# Redesigning a minibinder against Bacillales TsaB

The target is TsaB, the dimerization subunit of the tRNA (adenosine(37)-N6)-threonylcarbamoyltransferase complex, from Bacillales. The binder is a 74-residue minibinder.

Target sequence: MKWLAMDTSTSVLAVAVTDEETVLGDTVLHLKRHHAERLLPTIDRMLSDTNVSLRDIGGIAVTRGPGSYTGVRIGVTTAKMLAWSLKLPLVGISSLAALAVNGRRFSGSLIPMWDARRERVYTGHYRFDKNENITAVHQDRVVPVKDWVKRLTETEGPFLFLGDGAVQYRDIIVNVLKERAFFATLEENVVRPSSVGRLAMEQWSRGGSDDVARFVPEYLQVTEAEAKWEIQK

Starting binder sequence: DEDEDEEDEEEEEERLDALLARARAILAKAFKELADIPDDEPTEETPERSDELFDELDRKFEELIREHEEAAED

Every structure and every change in binding described here was computed by a model; none of it was measured.

## E to D at position 13, F to Y at position 54

This variant joined E to D at position 13 in helix 1 with F to Y at position 54 in helix 2, and it was predicted to be harmful. The binder's D13 kept its backbone H-bond to the target's R55 and added a salt bridge to it. Y54 still lay against R73 and T77 but lost I74, and the binder's L34 let go of T70 and I74. Tyrosine's polar hydroxyl may suit this greasy patch less well, though the pair was not separated. The starting design remained the baseline.

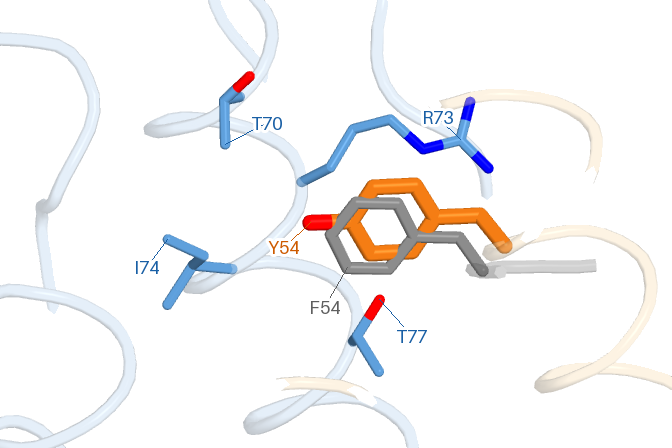
Close-up of F54Y, with the old side chain in gray, the new one in orange and the target's T70, R73, I74 and T77 in blue. Here and below, any dashes link polar atoms that lie close in one sampled model; a bond that most other predictions lack is treated as absent in the text.

## F to L at position 31, D to T at position 58

Here F became L at position 31 in helix 1 and D became T at position 58 in helix 2. The computed effect was strongly destabilizing. In the baseline, F31 sat against the target's A36 and I74, while D58 formed a salt bridge with K80. The model could not place the variant reliably, so there are no new contacts to compare. Leucine is smaller than phenylalanine and threonine has no charge; either loss could have contributed. The baseline stood.

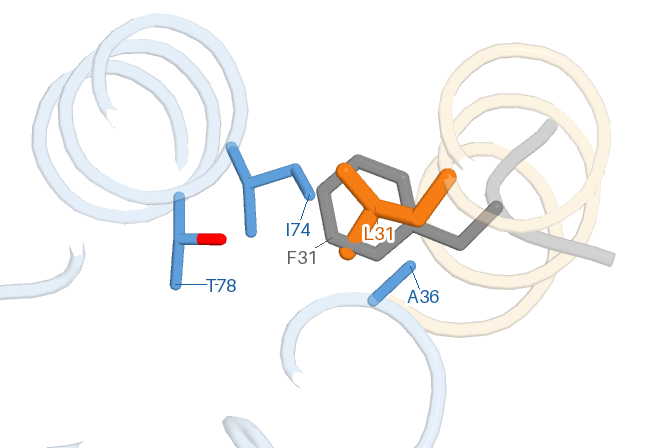
Close-up of F31L beside the target's A36, I74 and T78.

## F to T at position 54

A single substitution, F to T at position 54, scored far below the baseline. F54 had rested on the target's R73, I74 and T77, and with threonine the model no longer settled on a trustworthy pose. Because nothing else changed, the predicted loss belongs to this position. The likely reason is that threonine is too small and too polar to replace the hydrophobic surface of phenylalanine. The variant was dropped.

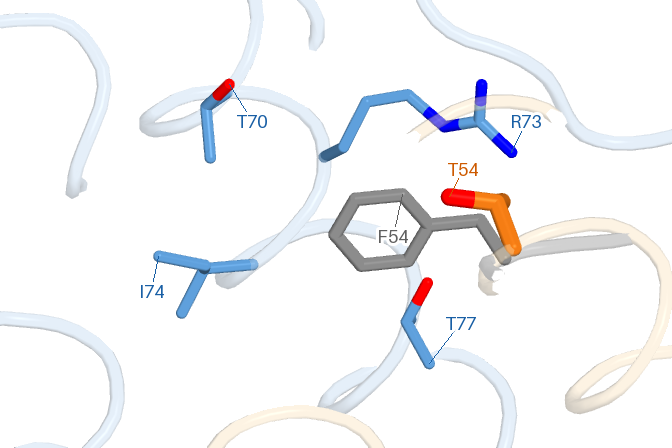
Close-up of F54T, laid onto the earlier design's pose, with the target's T70, R73, I74 and T77.

## E to W at position 41, D to Q at position 51

The next variant paired E to W at position 41, in the loop between the helices, with D to Q at position 51 in helix 2. Computed binding stayed about level. E41 gave up its salt bridge with the target's R117, and W41 settled on T10, G67 and S68 instead. Q51 kept only a faint touch on Y69 and lost the salt bridge D51 had made with R73. New tryptophan contacts may have offset the lost charge pairs. With no gain, the baseline was kept.

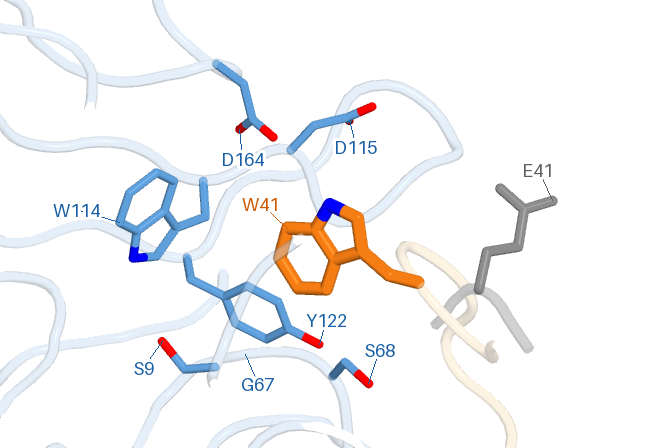
Close-up of E41W, with the old binder laid onto the new pose, near the target's G67, S68, W114, Y122 and neighboring residues.

## R to I at position 24, E to W at position 44

R to I at position 24 in helix 1 came with E to W at position 44, at the start of helix 2. Together they were predicted to be essentially harmless. Two salt bridges vanished, R24 with the target's D44 and E44 with R120. In exchange, I24 only grazed L40 and L54, and W44 grazed Y122 and V142. The contacts do not explain why the prediction held steady, but they suggest neither charge pair was indispensable in this setting. The baseline did not change.

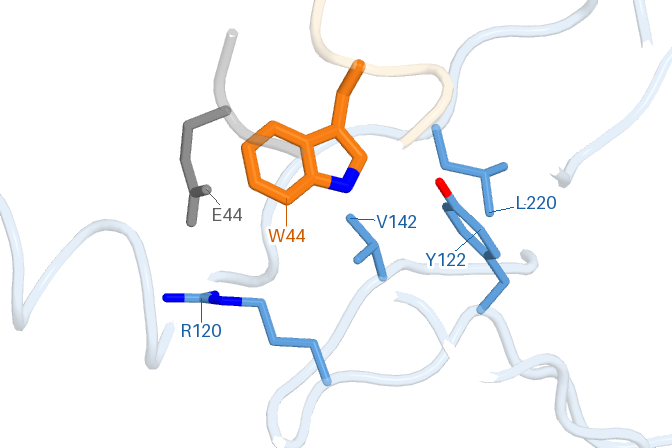
Close-up of E44W, with the old binder laid onto the new pose, near the target's R120, Y122, V142 and L220.

## D to A at position 58, I to W at position 65

This variant carried D to A at position 58 and I to W at position 65, both in helix 2, and it scored roughly even with the baseline. A58 lost the salt bridge to the target's K80 and made no lasting contact of its own. W65 stayed against W84, as I65 had. Two aromatic rings can pack well together, which may have balanced the missing charge. The earlier design was retained.

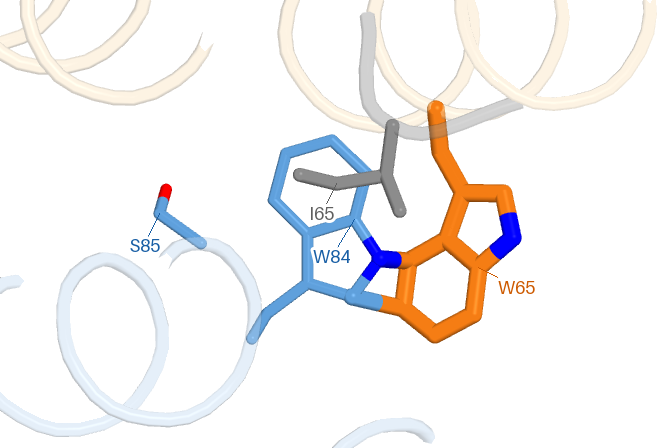
Close-up of I65W beside the target's W84 and S85.

## L to Q at position 19, F to T at position 54

L to Q at position 19 in helix 1 was tried with F to T at position 54, and the pair was predicted to be severely harmful. L19 had packed against the target's S85, and F54 against R73, I74 and T77; the variant gave no dependable pose. Threonine at 54 had already brought a large predicted loss by itself, so this result says little about glutamine at 19. The baseline was unchanged.

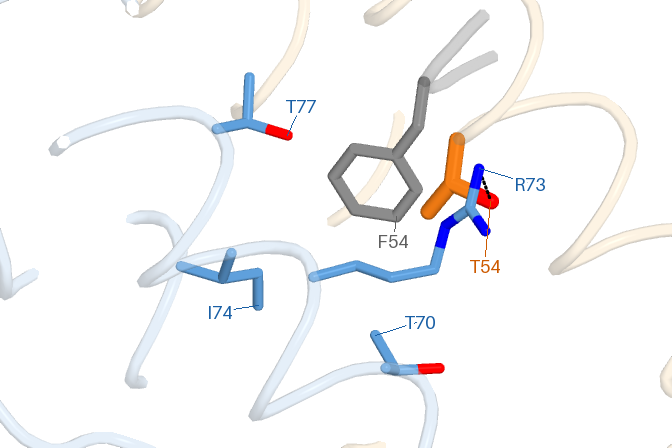
Close-up of F54T in this pair, with the target's T70, R73, I74 and T77.

## L to T at position 20, T to L at position 43

L to T at position 20 in helix 1 and T to L at position 43 in the loop left computed binding much as it was. T20 had only light contact with the target's L54, S85 and L86, where L20 had packed firmly on the last two. L43 gained a footing on Y69, Y219 and Q221. Hydrophobic contact lost at one site and won at the other may roughly cancel. The substitutions were not carried forward.

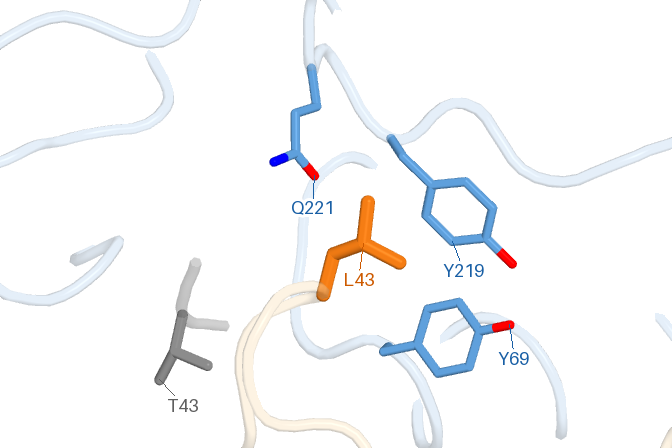
Close-up of T43L, with the old binder laid onto the new pose, near the target's Y69, Y219 and Q221.

## P to M at position 42, I to E at position 65

With P to M at position 42 in the loop and I to E at position 65 in helix 2, the variant was predicted to perform about as well as the baseline. M42 lost P42's contact with the target's Y122, while E65 still lay against W84. The binder also shifted its pose, and its L19 and L64 moved onto W84. That extra hydrophobic cover may have compensated for the charged residue at 65. The baseline stayed in place.

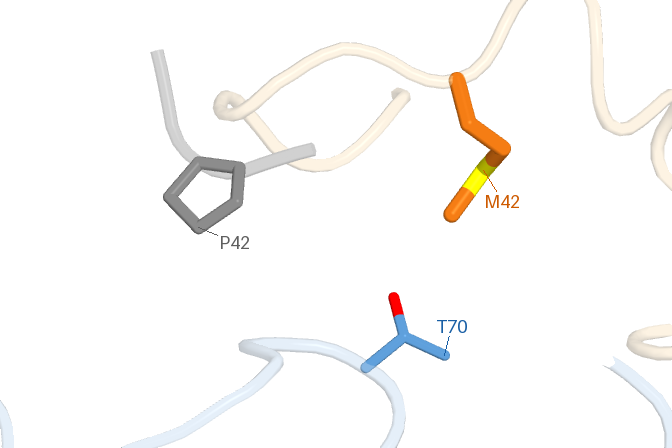
Close-up of P42M, with the old binder laid onto the new pose, near the target's T70.

## F to L at position 54

F to L at position 54, made alone, was predicted to stabilize the complex, and it became the new baseline. F54 had covered the target's R73, I74 and T77; L54 packed on T70 and R73, and its backbone formed an H-bond with R73. The pose shifted, bringing the binder's L19 onto W84 and I26 onto M81, while D51 lost its H-bond to Y69. Leucine is smaller than phenylalanine yet still hydrophobic, which may have allowed this closer arrangement.

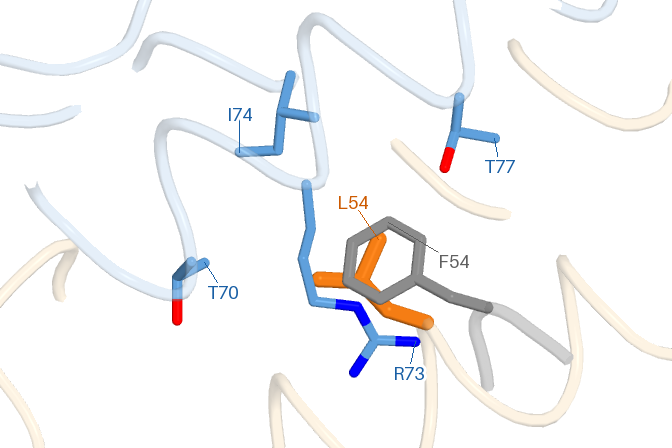
Close-up of F54L beside the target's T70, R73, I74 and T77.

## L to Q at position 16, D to E at position 58

On the new baseline, L to Q at position 16 in helix 1 was combined with D to E at position 58 in helix 2. Computed binding went up, and both substitutions were carried forward. L16 had been packed on the target's K87; Q16 made only light contact with R55, S85, L86 and K87. E58 preserved the salt bridge that D58 had been making with R73 in the shifted pose. A polar side chain may be more at home beside charged R55 and K87, but the two effects cannot be separated.

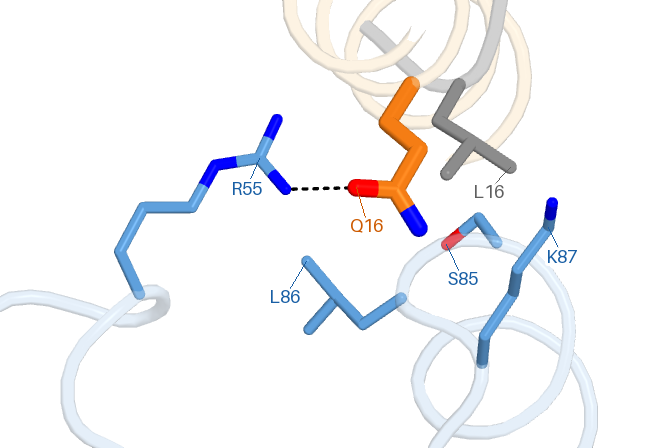
Close-up of L16Q beside the target's R55, S85, L86 and K87.

## A to K at position 35, I to P at position 65

A to K at position 35, near the end of helix 1, and I to P at position 65 in helix 2 were predicted to be badly destabilizing. K35 stayed against the target's E37 and P65 against W84, although the binder's L20 lost L86 and L27 lost T77. The direct contacts hardly account for so large a drop. Proline tends to disrupt helices, so strain at position 65 is a plausible cause. The baseline was kept.

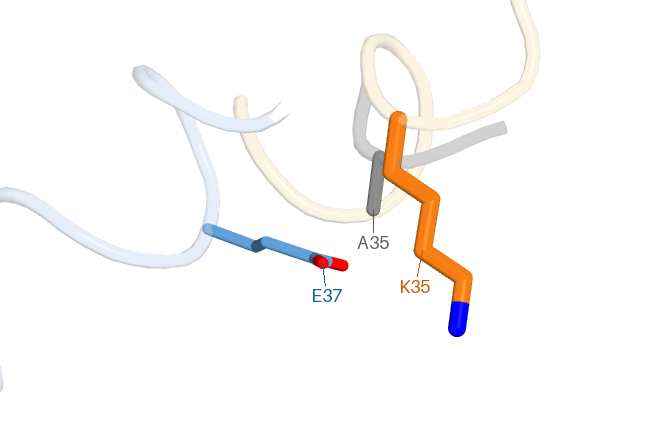
Close-up of A35K beside the target's E37.

## F to N at position 61, H to F at position 68

F to N at position 61 and H to F at position 68, both in helix 2, scored far below the baseline. F61 had packed on the target's T77 and M81; N61 kept only M81. F68 still covered W84, as H68 had. Asparagine is smaller and polar, a poor substitute for phenylalanine against methionine, and that may explain much of the predicted loss. The pair was rejected.

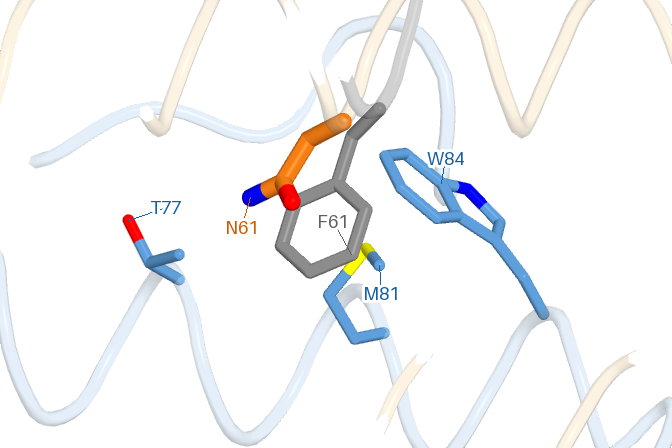
Close-up of F61N beside the target's T77, M81 and W84.

## F to H at position 31, L to F at position 34

F to H at position 31 and L to F at position 34, one helical turn apart in helix 1, caused a large predicted loss. Yet the contacts grew: H31 bonded to the backbone of the target's A36 and to T78 while packing on A36, L40, I74 and T78, and F34 added T70 to A36. The contact list therefore does not explain the result. One possibility is the cost of placing polar histidine among hydrophobic neighbors. The baseline held.

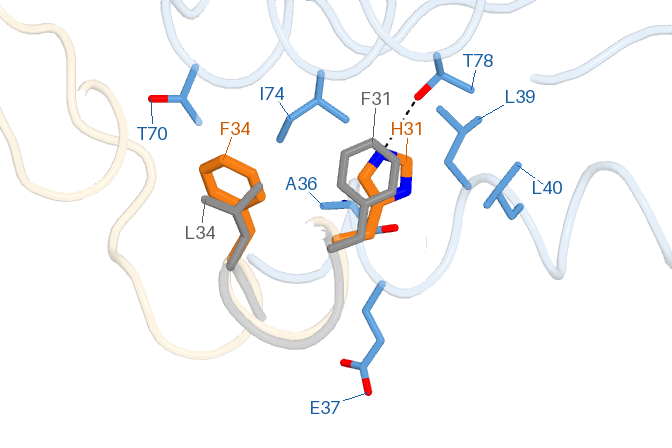
Close-up of F31H and L34F near the target's A36, L40, T70, I74, T78 and neighboring residues.

## L to A at position 64, H to Y at position 68

L to A at position 64 and H to Y at position 68, near the end of helix 2, were together predicted to be very harmful. L64 had packed on the target's W84, which A64 scarcely reached, while Y68 remained against that tryptophan. Alanine's short side chain probably leaves W84 less well covered, though tyrosine's share is unknown. Neither substitution was kept.

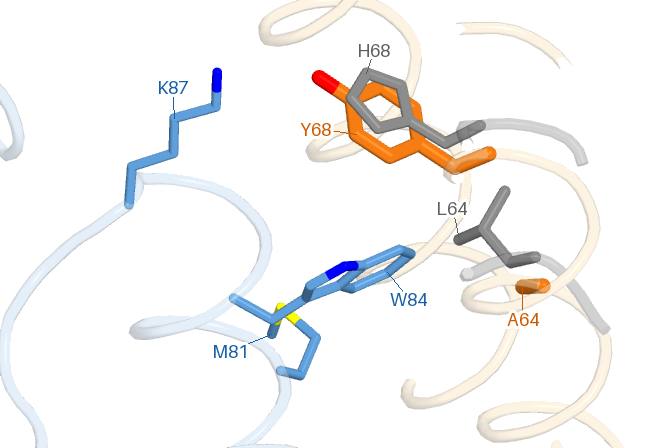
Close-up of H68Y and L64A beside the target's M81, W84 and K87.

## L to A at position 19, L to N at position 27

L to A at position 19 and L to N at position 27, both in helix 1, sharply lowered computed binding. A19 still touched the target's W84. L27 had nestled against L40, T77 and T78; N27 kept an H-bond to T78 and packed on M81 instead. One polar bond probably does not repay the hydrophobic contact given up, but the shortened residue at 19 may matter too. The baseline was left as it was.

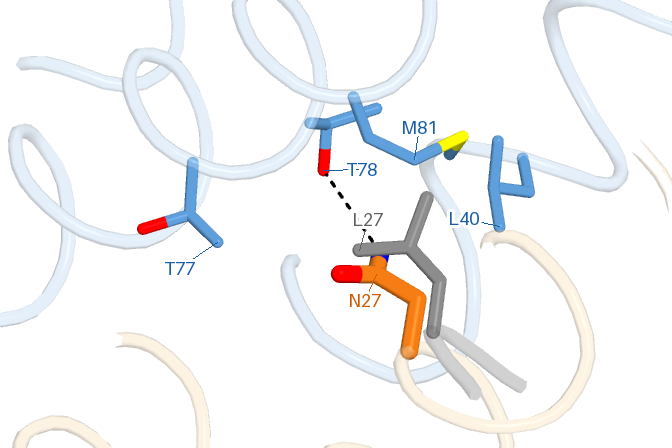
Close-up of L27N beside the target's L40, T77, T78 and M81.

## P to L at position 47, D to A at position 51

P to L at position 47 and D to A at position 51, early in helix 2, were predicted to be helpful, and the variant became the baseline. P47 had made no stable contact, and L47 only brushed the target's T70. A51 gave up D51's salt bridge with R73 and its packing on Y69. The contacts do not explain the gain. Leucine and alanine both favor helices, so a steadier helix is one possible reason.

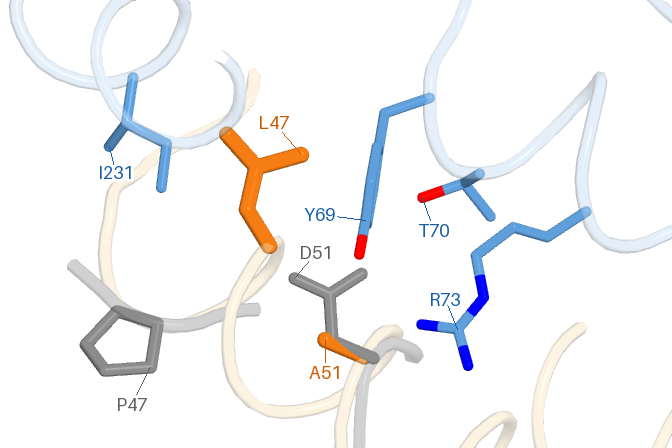
Close-up of D51A and P47L near the target's Y69, T70, R73 and I231.

## The final design

The best design carries L54, Q16, E58, L47 and A51, and is predicted to bind far better than the starting one.

Final binder sequence: DEDEDEEDEEEEEERQDALLARARAILAKAFKELADIPDDEPTEETLERSAELLDELERKFEELIREHEEAAED

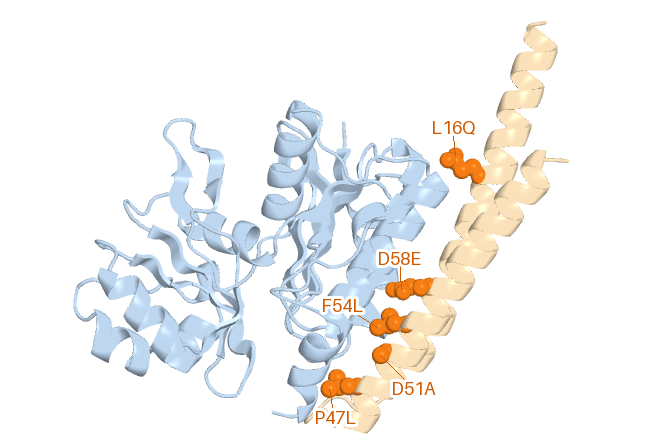
The whole final complex, with the target in pale blue, the binder in pale orange and the side chains that differ from the start as orange spheres.

## What this target wants from a binder

The predictions favor a hydrophobic core across both binder helices. F31, L27 and L19 in helix 1 face the target's A36, L40, I74, T77, T78, M81 and W84, and F61 and L64 in helix 2 cover M81 and W84. Smaller or polar replacements at these positions all appeared in variants with large predicted losses, though always alongside another change. Position 54 is the clearest case: leucine was best, threonine alone was very costly, and tyrosine appeared in a weaker pair.

Around that core, acidic residues suit the target's basic ones. In the final model D17 pairs with R55, E12 with K87, and D55 and E58 with R73. Not every charge is essential: losing D51 accompanied a gain, and losing R24 was tolerated in a pair. Glutamine at 16, which bonds to the backbone of S85 and L86 in the final model, also came with a gain.

Position 65 accepted tryptophan or glutamate in earlier pairs, but proline there is best avoided inside the helix. H68 is safest left alone, since both aromatic replacements sat in losing pairs. The loop around positions 41 to 43 tolerated change without clear benefit.